Nanobody design against a DUF1573 domain-containing protein

The target was a DUF1573 domain-containing protein from a Bacteroidota bacterium.

Target sequence: MRSIVFCLLIFLSYSCFRAEGGKGGEDTKDETKPPVLEFARLTHHFGDVNQGEKVACRFIYRNAGGSDLVIHSAVASCGCTVPSFSREPLPPGGEESMEVVFDTAGRSGKQVKTIYVRSNASNNPVVLTIHAKVVLK

Starting nanobody, numbered sequentially along the chain: QVQLQESGGGLVQAGGSLRLSCAASGNIPSFDFMGWYRQAPGKEREFVAGILNGIIAYADSVKGRFTISRDNAKNTVYLQMNSLKPEDTAVYYCAAGNFSTDIEYWGQGTQVTVSS

All structures and outcomes here came from a structure prediction model, and real binding may differ.

Design 1. The mutation L52F, in the binder's CDR2, left predicted affinity about level with the starting nanobody, which remained the baseline. Leucine had packed against the target's V75 and Y116. Phenylalanine kept these contacts and also reached A76 and S77, while the binder's D102 stopped packing on target G79. The site appeared to accept a larger hydrophobic group without rewarding it.

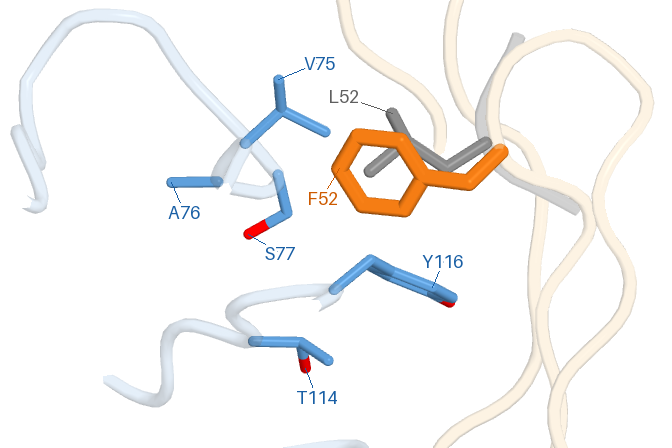
L52F, with the old side chain in gray, the new one in orange, and target residues V75, A76, S77, T114 and Y116 in blue. Here and below, any dashes link polar atoms that lie close in one sampled model; the text counts only contacts that most of the models share.

Design 2. G50D, also in CDR2, brought a large predicted loss. The glycine's backbone had formed a hydrogen bond with target Y116, whereas the aspartate variant could not be placed on the target with confidence. So close an approach may have left little room for a side chain, particularly a charged one.

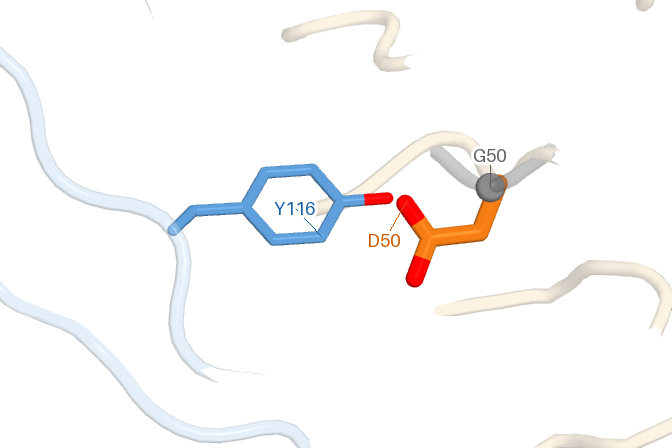
G50D laid onto the earlier design's pose, beside target Y116.

Design 3. With L52E, the nanobody was expected to be a much weaker binder. The leucine's packing on target V75 and Y116 gave way to an uncertain binding mode. Glutamate is costly to strip of water, which probably made it a poor fit for a patch that had accepted leucine and phenylalanine.

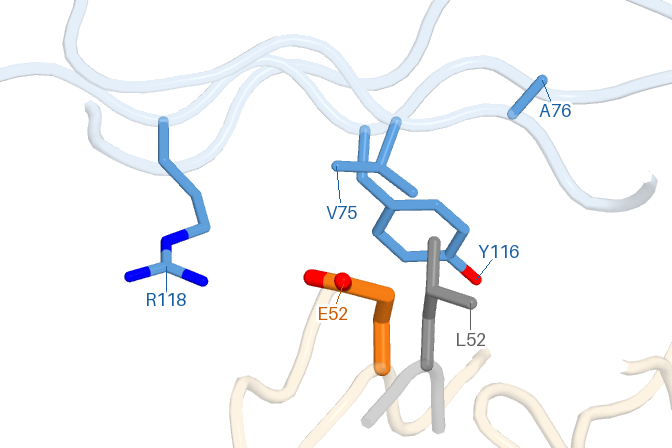
L52E with target residues V75, A76, Y116 and R118.

Design 4. The CDR2 mutation I56F was predicted to diminish binding. Isoleucine and phenylalanine alike only grazed target P125, so the ring added no useful packing. Farther away, the binder's E104 lost its salt bridge to target R107. That may have contributed, although the local contacts did not explain how the change spread.

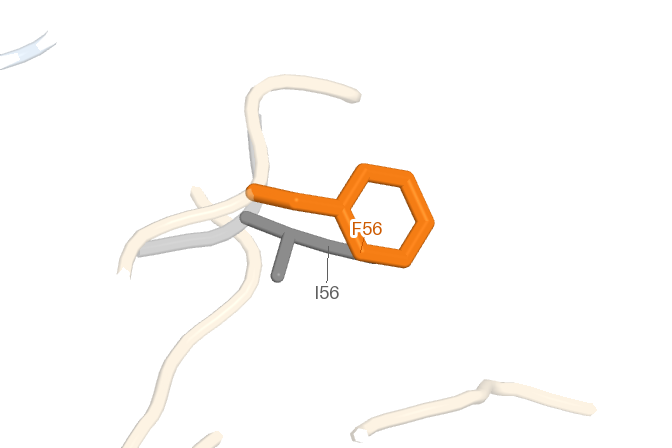
I56F, with no target residue near enough to be drawn.

Design 5. Predicted affinity was far lower after A57L in CDR2. Alanine had rested against target Y116, but with leucine no reliable complex emerged. Since both side chains are nonpolar, size was the likely difficulty: a methyl group could fit against the tyrosine where a longer, branched chain could not.

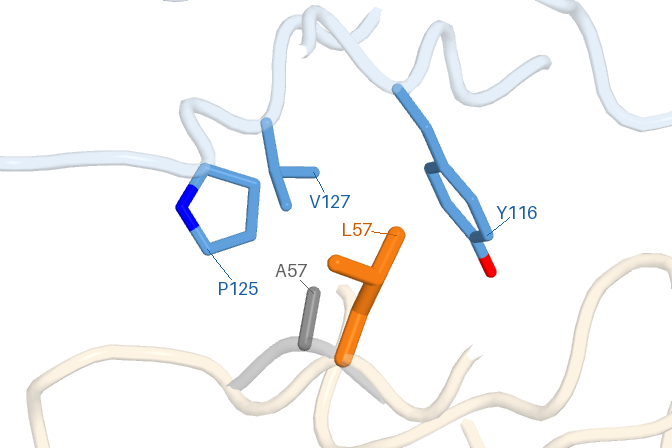
A57L with target residues Y116, P125 and V127.

Design 6. F33L, in CDR1, gave a predicted loss. Phenylalanine had lain against target S77 and Y116, and leucine retained only Y116. The binder's F99 picked up target V75 and A76, but binder E44 lost its hydrogen bond to H45, and binder D102 lost both its packing on G79 and its hydrogen bond to the C80 backbone. The smaller side chain seemed to let the wider interface shift unfavorably.

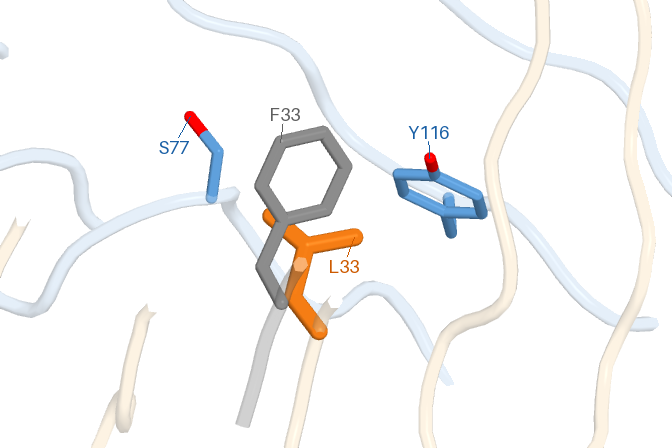
F33L with target residues S77 and Y116.

Design 7. The CDR2 mutation I51F made essentially no difference to predicted binding, and the baseline was kept. Either side chain made only marginal contact with target Y116. Despite sitting between the binder's G50 and L52, this position apparently contributed little directly.

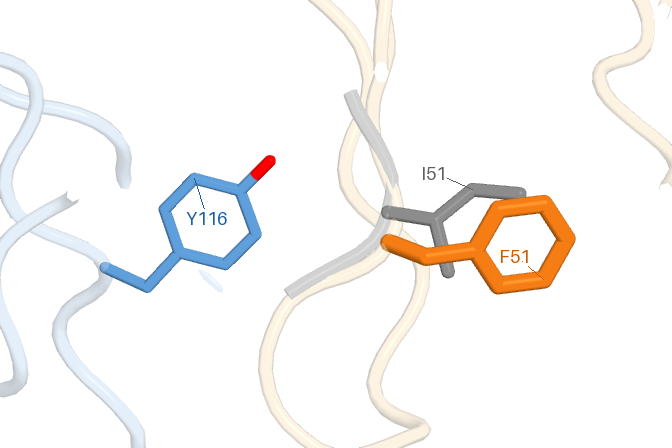
I51F beside target Y116.

Design 8. E104Q, in CDR3, was predicted to diminish binding sharply. Glutamate had packed on target C78 and formed salt bridges with R107 and K113. With glutamine, the model found no convincing way to dock the nanobody. The two side chains have nearly the same shape, which pointed to the negative charge as the important feature beside these basic residues.

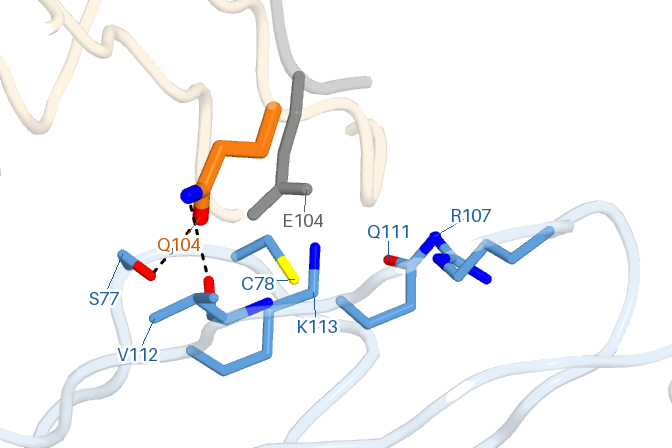
E104Q with target residues S77, C78, R107, Q111, V112 and K113.

Design 9. A large predicted loss followed F99S in CDR3. The phenylalanine had covered C78 and G79 in a target loop, and the serine variant had no dependable placement. A broad ring can lie against a loop of small residues, and a short, polar side chain presumably could not replace that surface.

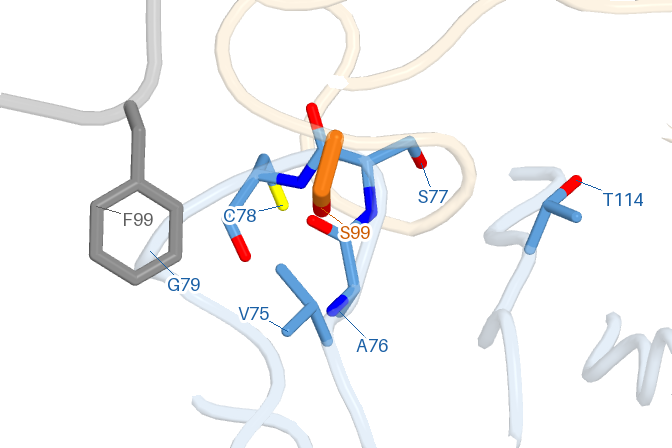
F99S laid onto the earlier design's pose, with target residues V75, A76, S77, C78, G79 and T114.

Design 10. N53L, in CDR2, was predicted to boost binding and became the baseline. Asparagine had made no consistent contact with the target, while leucine brushed V75. The binder's F33 also ceased to pack on target Y116. A nonpolar group may have suited the edge of the V75 patch, but such a light touch did not fully explain the improvement.

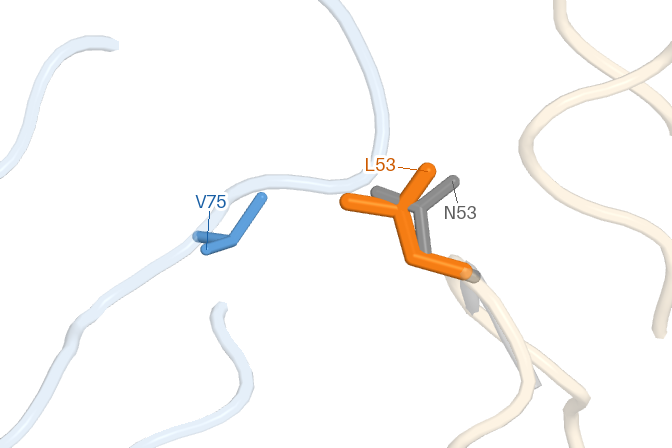
N53L beside target V75.

Design 11. Adding G97S in CDR3 produced a large predicted gain, and the double mutant became the baseline. Glycine had held no lasting contact, whereas serine formed a hydrogen bond to the backbone of target S77. The binder's L52 also gained packing on target A76. The small hydroxyl side chain plausibly anchored the target loop without crowding it.

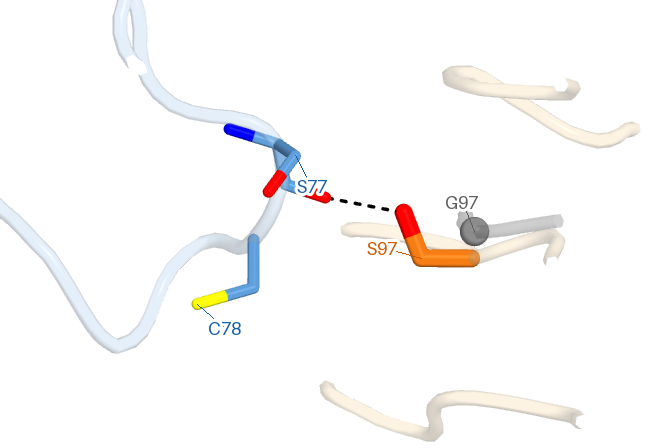
G97S with target residues S77 and C78.

Design 12. S97K, at the same CDR3 position, was expected to be a far weaker binder than this baseline. In place of serine's backbone bond, lysine hydrogen-bonded to and packed on target S77, but it brought a positive charge close to target K113. The binder's F33, L52 and A57 lost their packing on S77, A76 and P125, respectively. Repulsion and extra bulk probably outweighed the new contacts.

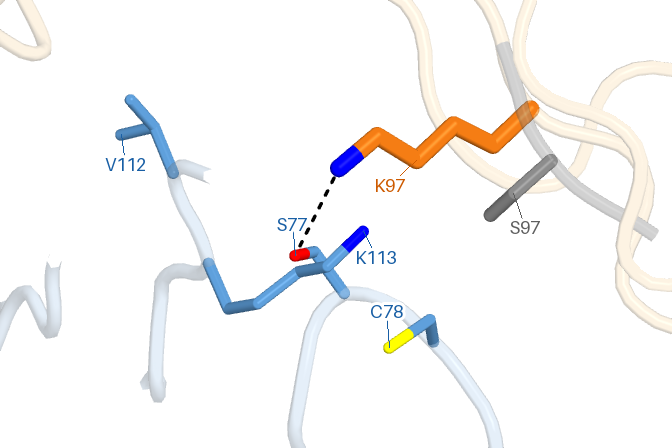
S97K with target residues S77, C78, V112 and K113.

Design 13. The CDR3 mutation E104Q, now made on the double mutant, left predicted affinity much lower. Glutamine kept a hydrogen bond to target K113, but the salt bridges to R107 and K113 and the packing on C78 were gone. The binder's L52, A57 and W106 also came away from target A76, P125 and V112, respectively. Together with design 8, this suggested that a neutral hydrogen bond could not substitute for charge pairing here.

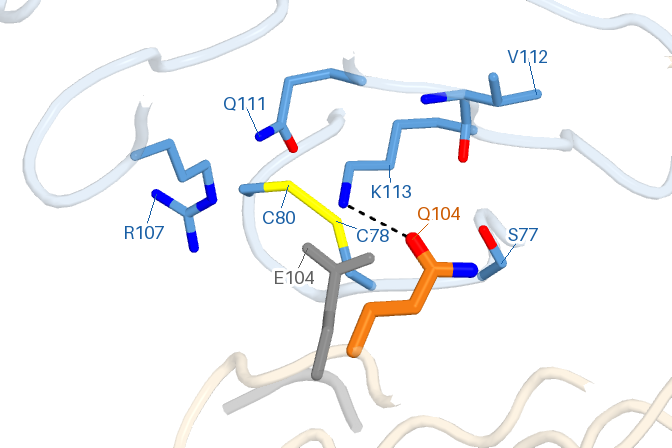
E104Q with target residues S77, C78, C80, R107, Q111, V112 and K113.

Design 14. L52P in CDR2 led to a large predicted loss. Of the leucine's target partners, V75, A76 and Y116, proline reached only Y116. The binder's G50 lost its backbone hydrogen bond to Y116, and binder I55 lost its packing there. Binder F33 moved from S77 to Y116, while F99 and D102 gained packing on target A76 and C80, respectively, without making up the difference. Though nonpolar, proline is short and restricts the backbone, so it may have distorted CDR2.

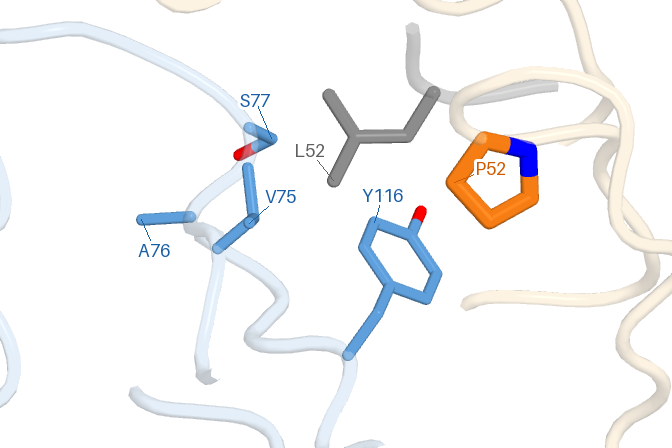
L52P with target residues V75, A76, S77 and Y116.

Design 15. Predicted affinity was far lower with I55Y in CDR2. Isoleucine had packed on target Y116 and R118, and tyrosine kept only R118. The binder's F33 regained Y116, but its L52 and A57 lost target A76 and P125. The long aromatic side chain seemed unable to fill the same space without displacing its neighbors.

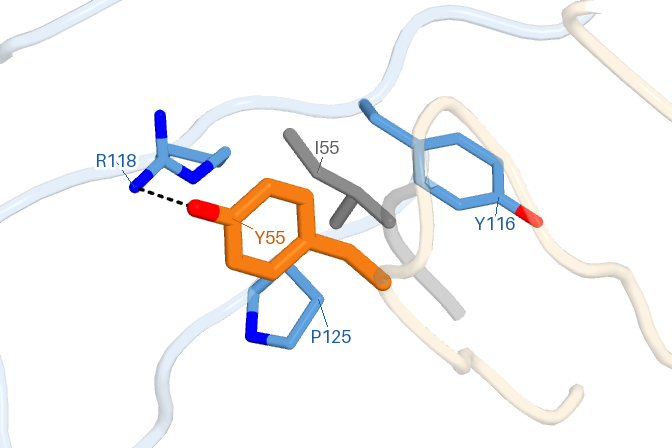
I55Y with target residues Y116, R118 and P125.

Design 16. I55L, at that same position, was predicted to diminish binding. Leucine preserved the packing on target Y116 and R118 and added P125, so the contacts alone did not account for the result. Since both replacements fell short, isoleucine's branching close to the backbone may have given a better fit or steadied the loop.

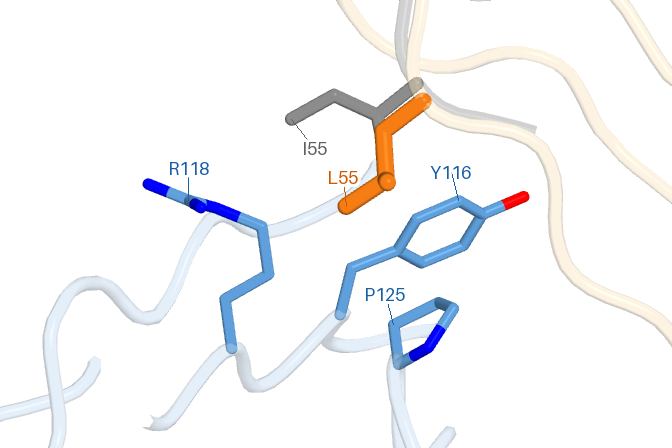
I55L with target residues Y116, R118 and P125.

Design 17. The CDR2 mutation L52Q was expected to make a much weaker binder. Glutamine still packed on target Y116, but it traded the leucine's packing on V75 and A76 for a hydrogen bond to the V75 backbone. The binder's F33 lost target S77, and binder E44 lost its hydrogen bond and packing with H131. As glutamine is uncharged, the results at position 52 suggested a need for hydrophobic bulk, beyond simply avoiding charge.

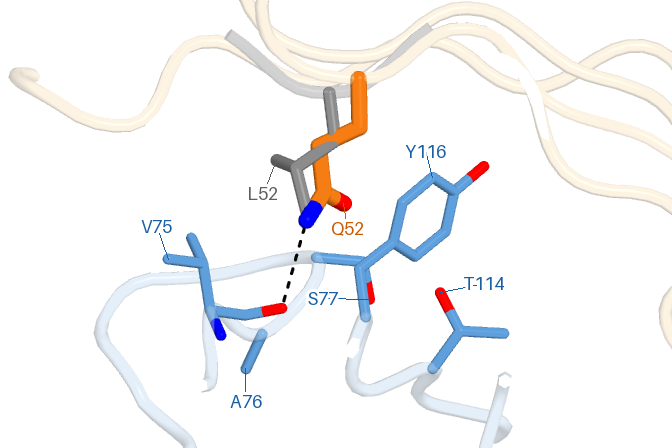
L52Q with target residues V75, A76, S77, T114 and Y116.

Design 18. L53Y, in CDR2, resulted in a predicted loss. Tyrosine packed against target V75, which leucine had only skimmed, but the binder's L52 lost contact with target A76. Closer packing at this edge may have come at the neighbor's expense. Of asparagine, leucine and tyrosine, the mid-sized nonpolar side chain fared best.

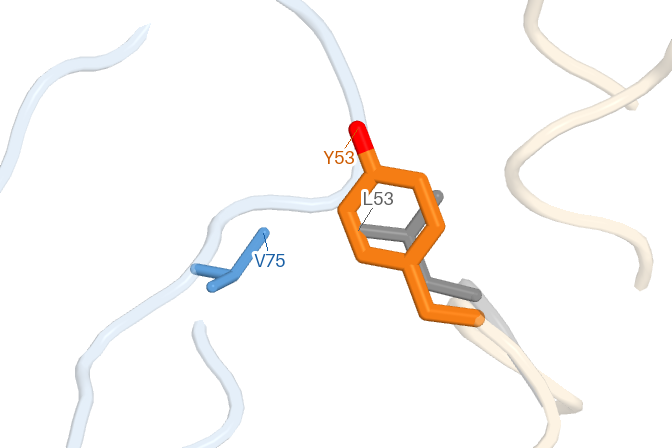
L53Y beside target V75.

The best design overall was design 11, which carried only N53L and G97S and was expected to be a much stronger binder than the starting nanobody. Its interface was predicted with confidence.

Final sequence: QVQLQESGGGLVQAGGSLRLSCAASGNIPSFDFMGWYRQAPGKEREFVAGILLGIIAYADSVKGRFTISRDNAKNTVYLQMNSLKPEDTAVYYCAASNFSTDIEYWGQGTQVTVSS

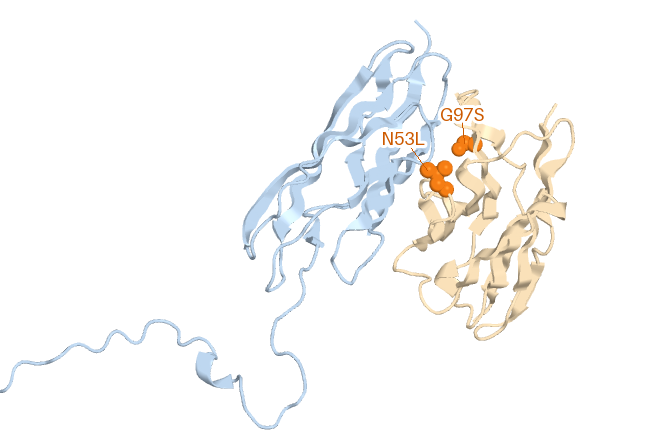
The whole final complex, with the target in pale blue, the binder in pale orange, and the side chains that differ from the start as orange spheres.

Around the target's V75, A76, Y116 and R118, the predictions favored closely fitted, mostly nonpolar CDR2 residues. These were leucine or phenylalanine at binder position 52, leucine at 53 and isoleucine at 55, with the small G50 and A57 against Y116. At the target's S77 and C78, they favored the binder's aromatic F33 and F99, together with a small hydrogen-bonding serine at 97.

The target's basic R107 and K113 called for negative charge, supplied by binder E104 and, at R107, by D102. The binder's framework completed the modelled interface: Y37 met target V112 and T114, E44 met H45 and H131, F47 met T114, Y116 and V127, and W106 met V112. These framework residues and D102 were never mutated, so their importance was inferred from contacts alone.

In the binder, the predictions argued against larger side chains at 50 and 57, polar residues or proline at 52, tyrosine at 53, leucine or tyrosine at 55, and phenylalanine at 56. They also disfavored shrinking the aromatics at 33 and 99, neutralizing E104, or placing a long, positively charged side chain near the target's K113.